# Editing a minibinder against a phage tail assembly chaperone

The target is a bacterial-source phage tail assembly chaperone protein (E, or 41 or 14), or possibly one domain of it. The site lies toward its C-terminal end, where loops, short helices and a strand present a mix of hydrophobic and charged side chains.

Target sequence: MAYQIEVKQIKPFPVAEFEVTVSGKTQTTHIVSLEESYFKKLTEGRITAEKLVYLSFEFLLDREPNTSILKRFNLREINHYFPEYENEIVTMF

Starting binder, 78 residues: NNNVIASEEEMERFERYFGWAVIAFAYESPDNPRLEEILERLEAVYEEYKELFESGRVEDFEEGFEEFQDRLDEVISQ

Predicted structure:
């Protein structure tokens, strides 16, 4: 399934929020919170926060449809559901 | 009735979403004094929609699933 992912930051750090619109067969919108400490720990400054959120949705959409992604969640929660997330996402920078 | 019983794949999506929603709430709110109350209400919504999907009382799984998601959000947002 091919998806179009649009990421827009709607609140600044230290707890940023992003509006993520995923367009596929249907369109869904998600609000993703991201703590500055988690962002820095995970990326070490190698990519932007918007890029991290974008790549994270590519990760999720490889595994499930957009209609099965929570409408609102904190980015750090992904690793609880997909334990491989943090190891894989850093290879995508 | 002539409504469609949710497929095995649709039920898996339903169950996975609920599991994720519960874990997300519990991890973000470990000290919430209403944690047990909210979890019980989430489970009640889950059981309601599980019955609807298994009995074929939903005309469109995607619409019913969206309603389920909205109901969970309402419980969490109180």
């Amino acid at each position: 399934m091919a998806y179009q992912i649009e990421v827009k930051q709607i609140k600044p750090f230290p707890v940023a929020e992003f509006e993520v619109t995923v367009s596929g067969k249907t369109q869904t919108t998600h609000i993703v919170s991201l703590e500055e400490s988690y962002f820095k720990k995970l990326t070490e400054g190698r990519i932007t926060a918007e890029k991290l959120v974008y790549l994270s949705f590519e990760f999720l959409l490889d595994r499930e449809p957009n209609t099965s992604i929570l409408k609102r969640f904190n980015l750090r929660e992904i690793n609880h559901y997909f334990p491989e997330y943090e190891n894989e996402i850093v290879t995508m920078f | 009735n002539n409504n469609v019983i949710a497929s095995e794949e649709e039920m898996e999506r339903f169950e996975r979403y609920f599991g994720w929603a519960v874990i997300a709430f519990a991890y973000e709110s470990p000290d919430n004094p209403r944690l047990e109350e909210i979890l019980e209400r989430l489970e009640a919504v889950y059981e309601e929609y599980k019955e609807l999907f298994e009995s074929g009382r939903v005309e469109d799984f995607e619409e019913g699933f969206e309603e389920f998601q909205d109901r969970l959000d309402e419980v969490i947002s109180q």

Binder helix 1 runs across target P65, S68, L70 and Y81, while helix 3 meets target T67 and K71. All structures and outcomes here are model predictions, untested by experiment. Each design adds two binder edits to the running best and is compared with it.

## Design 1

The edits are A to F at position 21 and A to S at position 24, in helix 1. Both alanines graze target L70, and A24 also target E77.

When these edits are introduced, the predicted complex is tighter, and this becomes the running best. F21 packs against target L70 and S24 hydrogen-bonds to target E77. Either may help, by covering a leucine or by partnering a carboxylate.

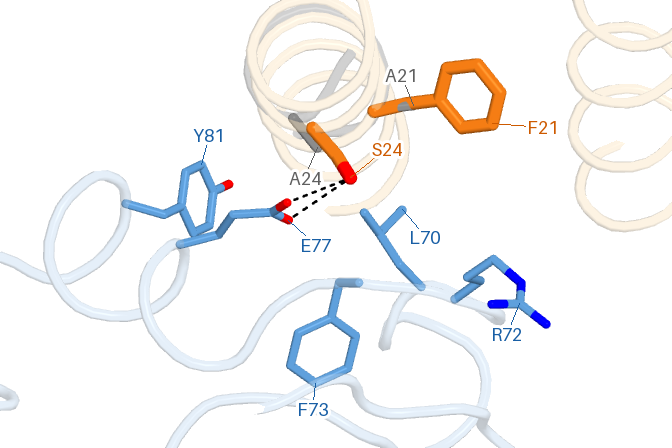
A21F and A24S with target L70, F73, E77 and Y81; old side chains are gray, new ones orange and target residues blue. In every panel, a dashed line is a polar contact in that particular model; the text follows the consensus of the predictions, so the two can differ.

## Design 2

The edits are Y to R at position 27 and Q to F at position 69. Y27 rests on target E77, and Q69, in helix 3, hydrogen-bonds to the backbone of target T67.

With both present, the binder's predicted hold loosens sharply, and the edits are dropped. No reliable binding arrangement emerges. Phenylalanine cannot make glutamine's hydrogen bond, and arginine may be repelled by target R76.

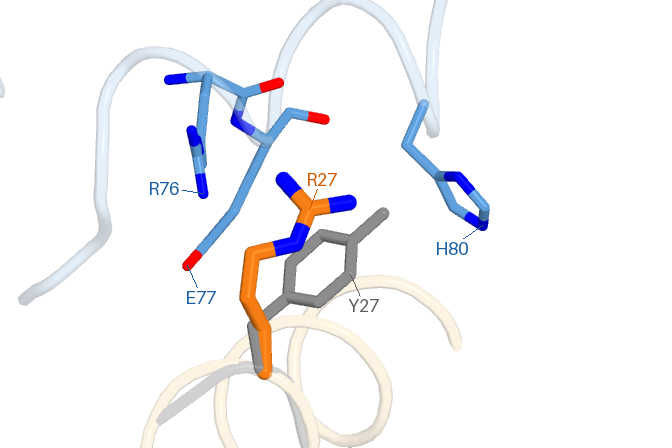
Y27R, overlaid on the earlier pose, with target R76, E77 and H80.

## Design 3

The edits are I to L at position 23 and F to V at position 65. I23 brushes target H80, and F65, in helix 3, lies against target S68.

This pair hardly moves predicted binding and is not kept. L23 packs on target H80, V65 has no lasting contact, and binder R13 loses its hydrogen bond to target T67. Gain and losses may cancel.

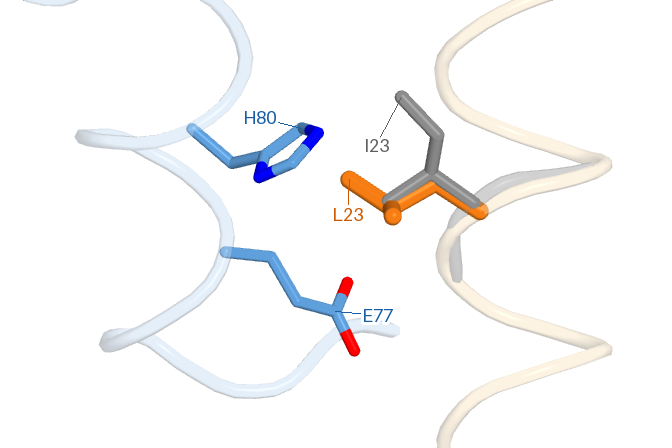
I23L with target E77 and H80.

## Design 4

The edits are W to M at position 20 and I to Y at position 23. W20 packs against target L70, F73 and Y81 and hydrogen-bonds to E77, while I23 only brushes target H80.

The predicted effect on binding is strongly favorable, making this the running best. M20 still covers target L70 and Y81, with a backbone hydrogen bond to the latter. Y23 spreads over target E77, H80 and Y81, and binder Y27 gains a hydrogen bond to target E35. The broad ring plausibly covers surface that isoleucine misses, and the slimmer methionine may give it room.

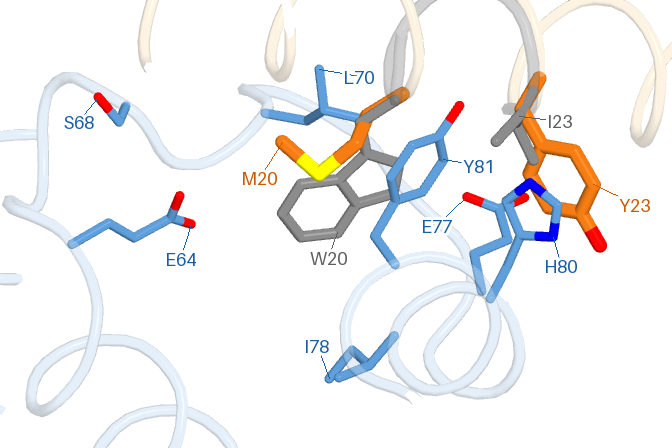
W20M and I23Y with target L70, E77, H80 and Y81.

## Design 5

The edits are R to T at position 13 and E to F at position 62. R13, in helix 1, lies on target P65 and hydrogen-bonds to T67 and S68. E62, in helix 3, also hydrogen-bonds to target T67.

When these edits are made, the modelled complex is much weaker, so neither is kept. T13 just reaches target S68, and F62 finds no stable partner. Stripping hydrogen bonds from this polar patch is the likely cost.

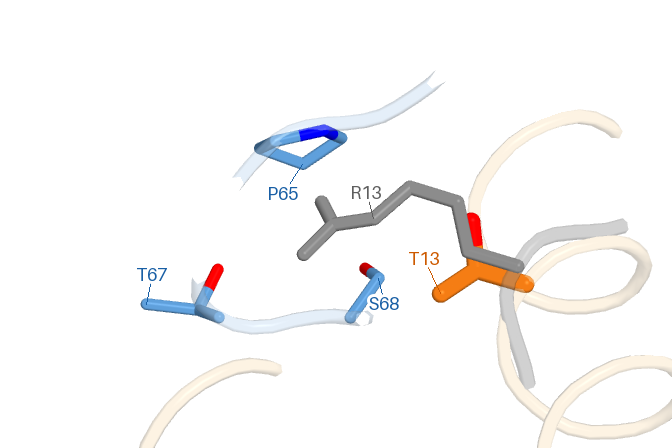
R13T with target P65, T67 and S68.

## Design 6

The edits are Y to P at position 23 and S to T at position 24. Y23 covers target E77, H80 and Y81, and S24 hydrogen-bonds to target E77.

Provided both are present, the binder's hold is expected to loosen greatly, and the running best stands. P23 only skims target Y81, and T24 packs on target L70 without serine's hydrogen bond. Binder G19 loses its backbone hydrogen bond to target Y81, and binder Y27 its bonds to target E35 and R76. Proline may distort the helix as well as removing the ring.

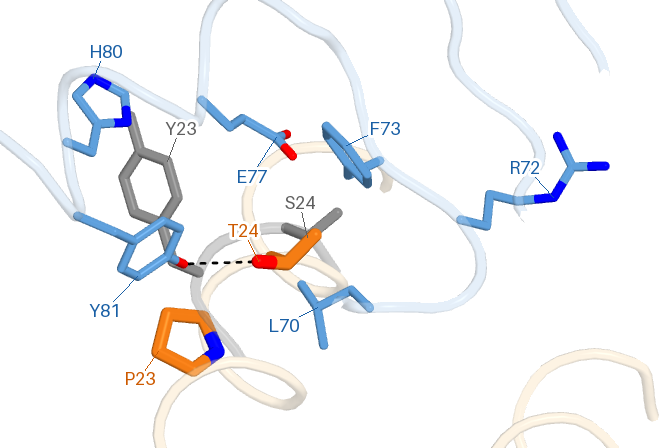
Y23P and S24T with target L70, E77, H80 and Y81.

## Design 7

The edits are V to N at position 4 and Y to Q at position 27. V4 sits in a loop with no regular target contact. Y27 hydrogen-bonds to target E35 and R76 and packs against N74 and R76.

This pair is worth a look, because it improves predicted binding, and it becomes the running best. N4 remains out of contact, and Q27 only grazes target R76 and E77. The contacts do not explain the gain.

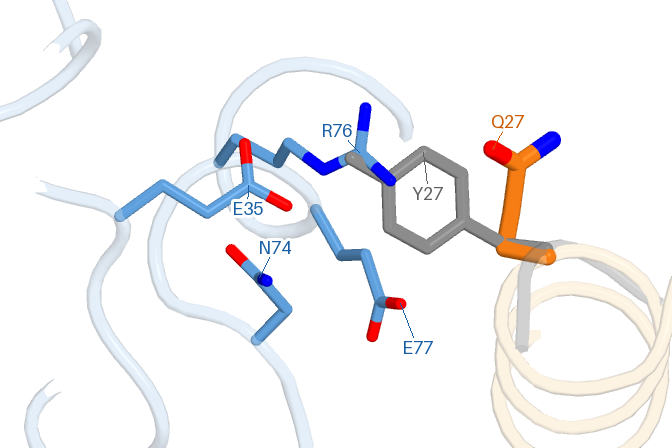
Y27Q with target E35, N74, R76 and E77.

## Design 8

The edits are Y to F at position 17 and S to R at position 24. Y17, in helix 1, packs against target S68 and L70, and S24 hydrogen-bonds to target E77.

The computed effect on binding is strongly unfavorable, and both are discarded. F17 retains only target L70, while R24 lies on target L70 and hydrogen-bonds to the backbone of R72. Binder R16 and E28 gain salt bridges to target E64 and R72 respectively, but binder D73 loses its bridge to target K71. A long side chain at 24 may shift the interface, and the missing tyrosine hydroxyl may also matter.

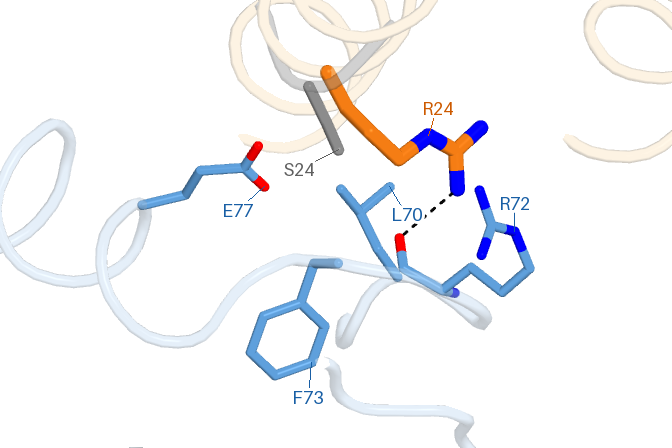
S24R with target L70, R72, F73 and E77.

## Design 9

The edits are M to R at position 20 and D to E at position 70. M20 covers target L70 and Y81, and D70, in helix 3, forms a salt bridge with target K71.

When these are introduced, the predicted complex is about as tight as before, so the running best stays. R20 keeps methionine's contacts, adding target F82 and a salt bridge to E64. However, E70 barely reaches target K71, and binder G19 loses its bond to target Y81. Arginine's long aliphatic stem can apparently stand in for methionine.

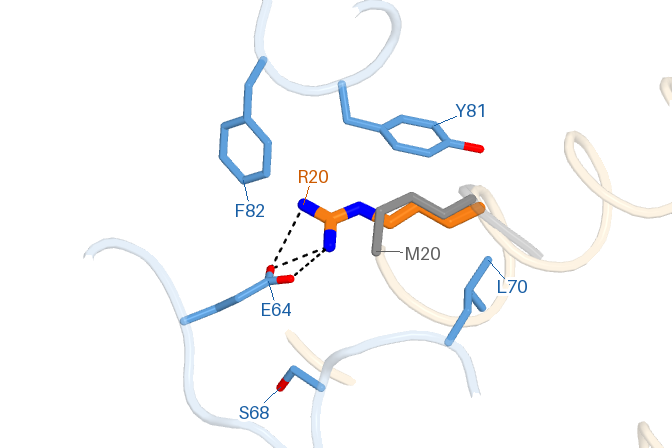
M20R with target E64, L70, Y81 and F82.

## Design 10

The edits are R to L at position 13 and Q to N at position 69. R13 rests on target P65 and hydrogen-bonds to T67 and S68, and Q69 bonds to the backbone of target T67.

With both in place, the predicted hold loosens, and they are dropped. L13 keeps only the packing on target P65, and the shorter N69 merely brushes target K71. The lost hydrogen bonds probably outweigh a new salt bridge from binder R16 to target E64.

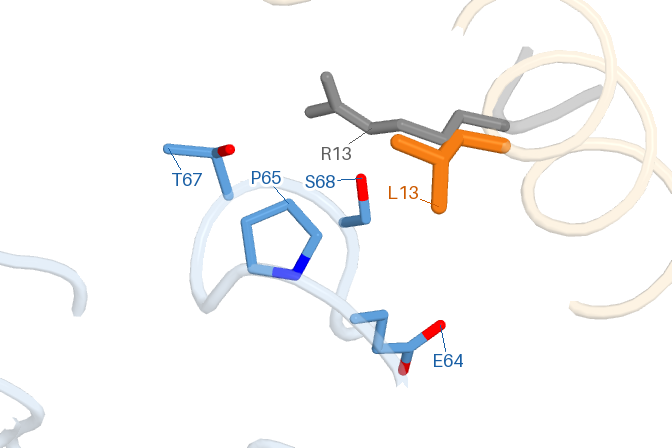
R13L with target E64, P65, T67 and S68.

## Design 11

The edits are M to R at position 20 and E to T at position 28. M20 lies on target L70 and Y81, and E28, in helix 1, sits near the like charge of target E77.

The pair leaves predicted binding essentially unmoved and is not carried forward. R20 repeats its contacts from design 9, and T28 removes the like charge. Binder G19 and D73 lose their links to target Y81 and K71 respectively, perhaps offsetting any benefit.

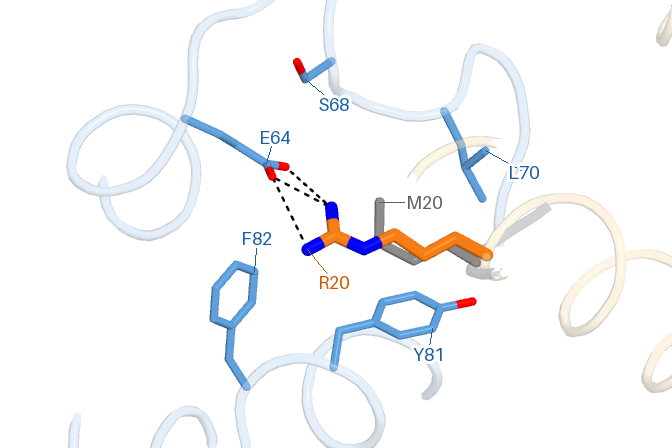
M20R with target E64, L70, Y81 and F82.

## Design 12

The edits are R to K at position 16 and F to M at position 65. R16, in helix 1, packs on target F82, and F65 lightly touches target T67 and S68.

The predicted effect on binding is unfavorable, so the running best stands. K16 still packs on target F82, while M65 has no persistent contact. These small differences do not clearly account for the loss.

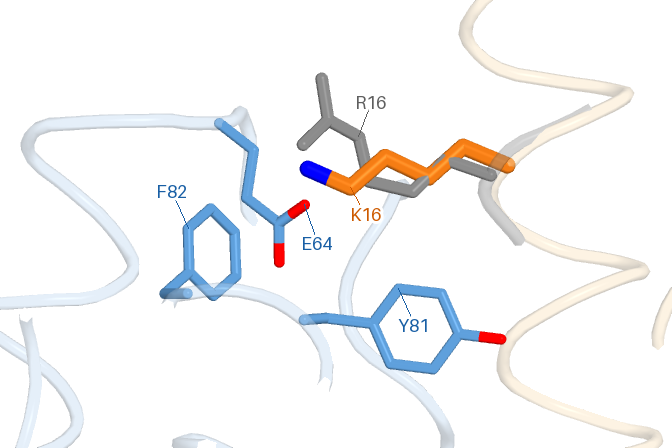
R16K with target E64, Y81 and F82.

## Design 13

The edits are R to E at position 13 and S to R at position 24. R13 engages target P65, T67 and S68, and S24 bonds to target E77.

When both are introduced, the modelled complex is far weaker, and they are discarded. The binder has no dependable placement. Glutamate lacks arginine's hydrogen-bond donors and may be repelled by target E64, while R24 may be too bulky.

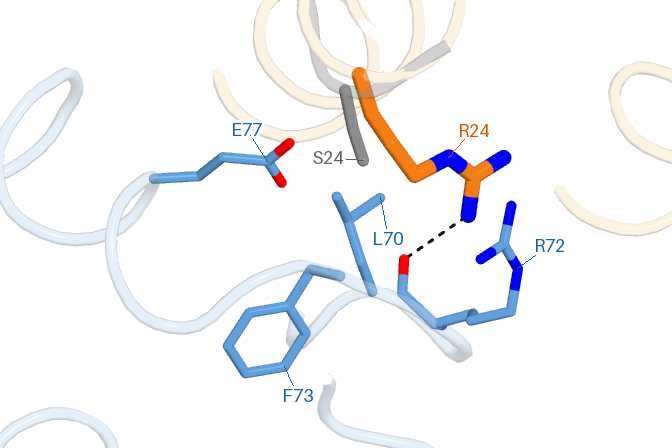
S24R with target L70, R72, F73 and E77.

## Design 14

The edits are Y to R at position 17 and D to E at position 70. Y17 lies against target S68 and L70, and D70 pairs with target K71.

Provided these are present, the hold is predicted to loosen severely, and neither is kept. No convincing pose results. Since E70 appears in design 9 without net harm, suspicion falls on placing a charge at 17, beside target L70.

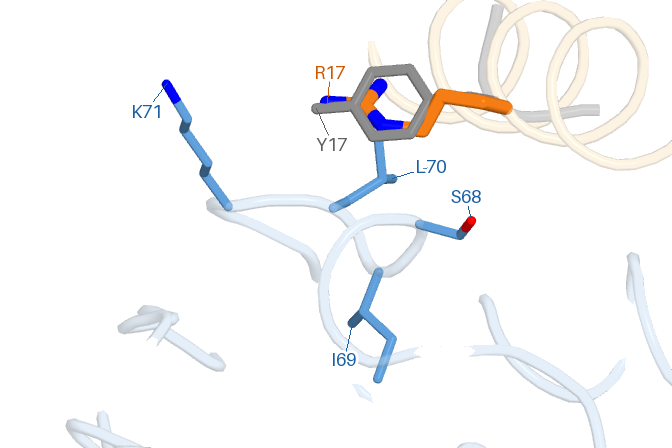
Y17R with target S68, I69, L70 and K71.

## Design 15

The edits are R to L at position 16 and E to H at position 62. R16 rests on target F82, and E62 now only grazes target T67.

This pair badly impairs predicted binding and is dropped. The binder's placement is uncertain, so contacts offer no explanation. Losing a positive charge near target E64 is one possibility.

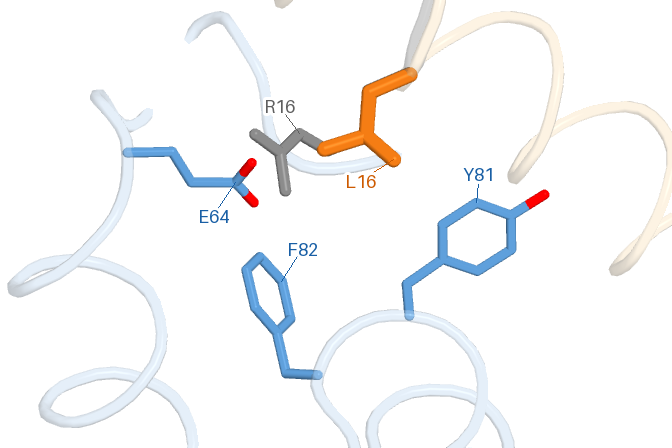
R16L, overlaid on the earlier pose, with target E64, Y81 and F82.

## Design 16

The edits are Y to K at position 23 and E to S at position 62. Y23 spans target E77, H80 and Y81, and E62 brushes target T67.

The computed effect on binding is strongly unfavorable, and the running best stays. K23 forms a salt bridge with target E77 but leaves H80 and Y81, and S62 makes no steady contact. Binder R13 loses its hydrogen bonds, and binder S24 trades target E77 for the R72 backbone. New links from binder R16 to target E64 and binder Q27 to target E77 apparently cannot make up for these losses.

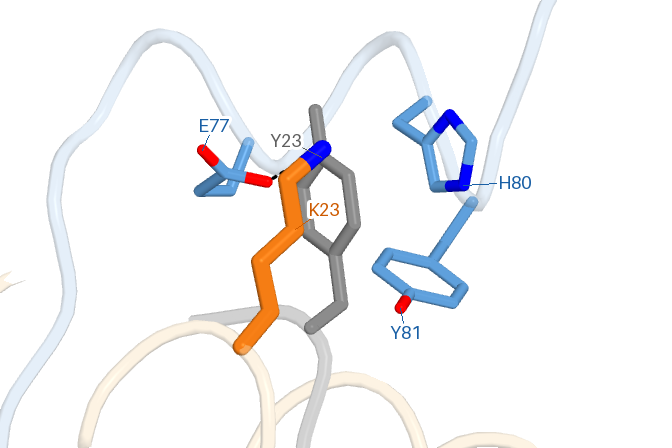
Y23K with target E77, H80 and Y81.

## Design 17

The edits are Y to V at position 23 and Q to K at position 69. Y23 covers target E77, H80 and Y81, and Q69 bonds to the backbone of target T67.

When these are made, the predicted complex is weaker, so they are not kept. K69 preserves the hydrogen bond, whereas V23 scarcely reaches target Y81. Lost coverage at 23 is the likelier cause.

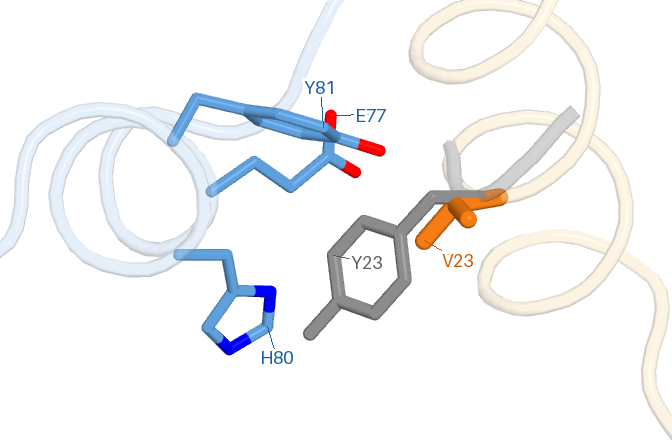
Y23V with target E77, H80 and Y81.

## Design 18

The edits are Y to R at position 17 and D to P at position 70. Y17 packs on target S68 and L70, and D70 bridges to target K71.

With both present, the expected hold loosens drastically, and they are discarded. As in design 14, which shares R17, no trustworthy pose appears. Proline also removes the charge facing target K71 and may kink helix 3.

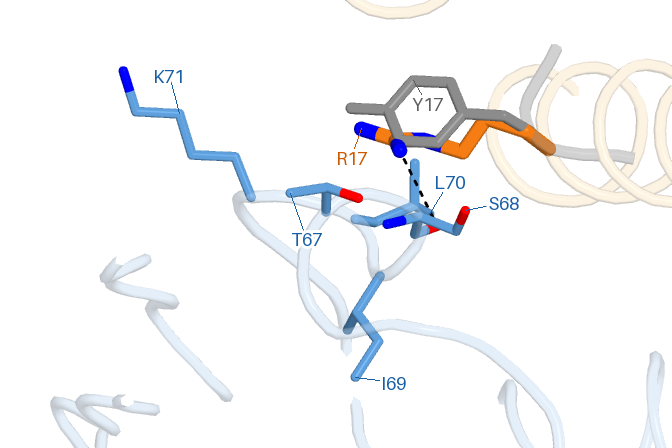
Y17R with target S68, I69, L70 and K71.

## Design 19

The edits are S to T at position 24 and E to S at position 28. S24 hydrogen-bonds to target E77, and E28 sits near that same negative charge.

This pair greatly impairs predicted binding and is dropped. T24 keeps the hydrogen bond and packs against target L70, F73 and E77, S28 has no stable contact, and binder R16 gains a salt bridge to target E64. The contacts do not explain the drop, though threonine's branch may crowd the site or strain the helix.

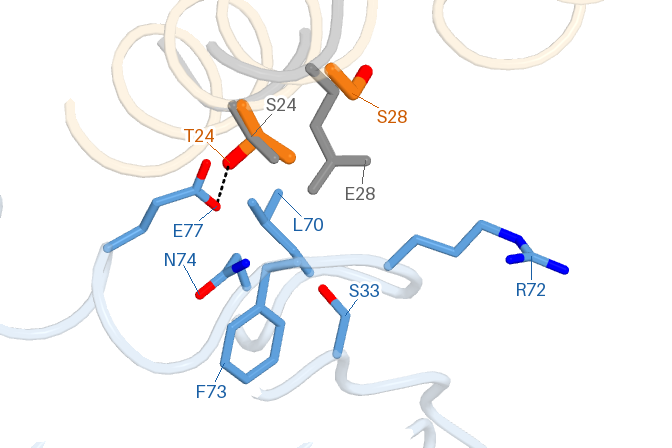
S24T and E28S with target L70, R72, F73 and E77.

## What the target wants

Design 7 is the overall best, with a confidently modelled interface and far better predicted binding than the start. It carries the edits of designs 1, 4 and 7: N4, M20, F21, Y23, S24 and Q27.

Final binder: NNNNIASEEEMERFERYFGMFVYSFAQESPDNPRLEEILERLEAVYEEYKELFESGRVEDFEEGFEEFQDRLDEVISQ

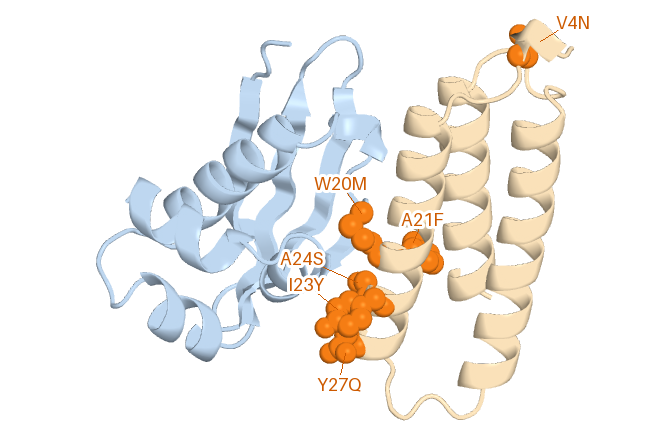
The final complex, with the target pale blue, the binder pale orange and side chains changed from the start as orange spheres.

Because the edits come in pairs, preferences at single positions are inferences. The predictions favor a helix 1 that surrounds target L70 with binder Y17, F21 and a long, flexible side chain at 20, where methionine serves and arginine seems tolerated. They favor a broad ring, tyrosine, at 23 across target E77, H80 and Y81, and a small serine at 24 bonding to target E77.

Around this core, they favor binder R13 hydrogen-bonding to target T67 and S68, binder R16 on target F82, and a long hydrogen-bond donor at 69 for the target T67 backbone. Binder D70 and D73 supply negative charge opposite target K71.

The predictions argue against replacing the arginines at 13 and 16, putting arginine at 17, losing the ring at 23, enlarging serine 24, or placing proline in the contacting helices. New salt bridges appear in several designs with weaker predicted binding, so they seem a poor trade for the existing packing and hydrogen bonds.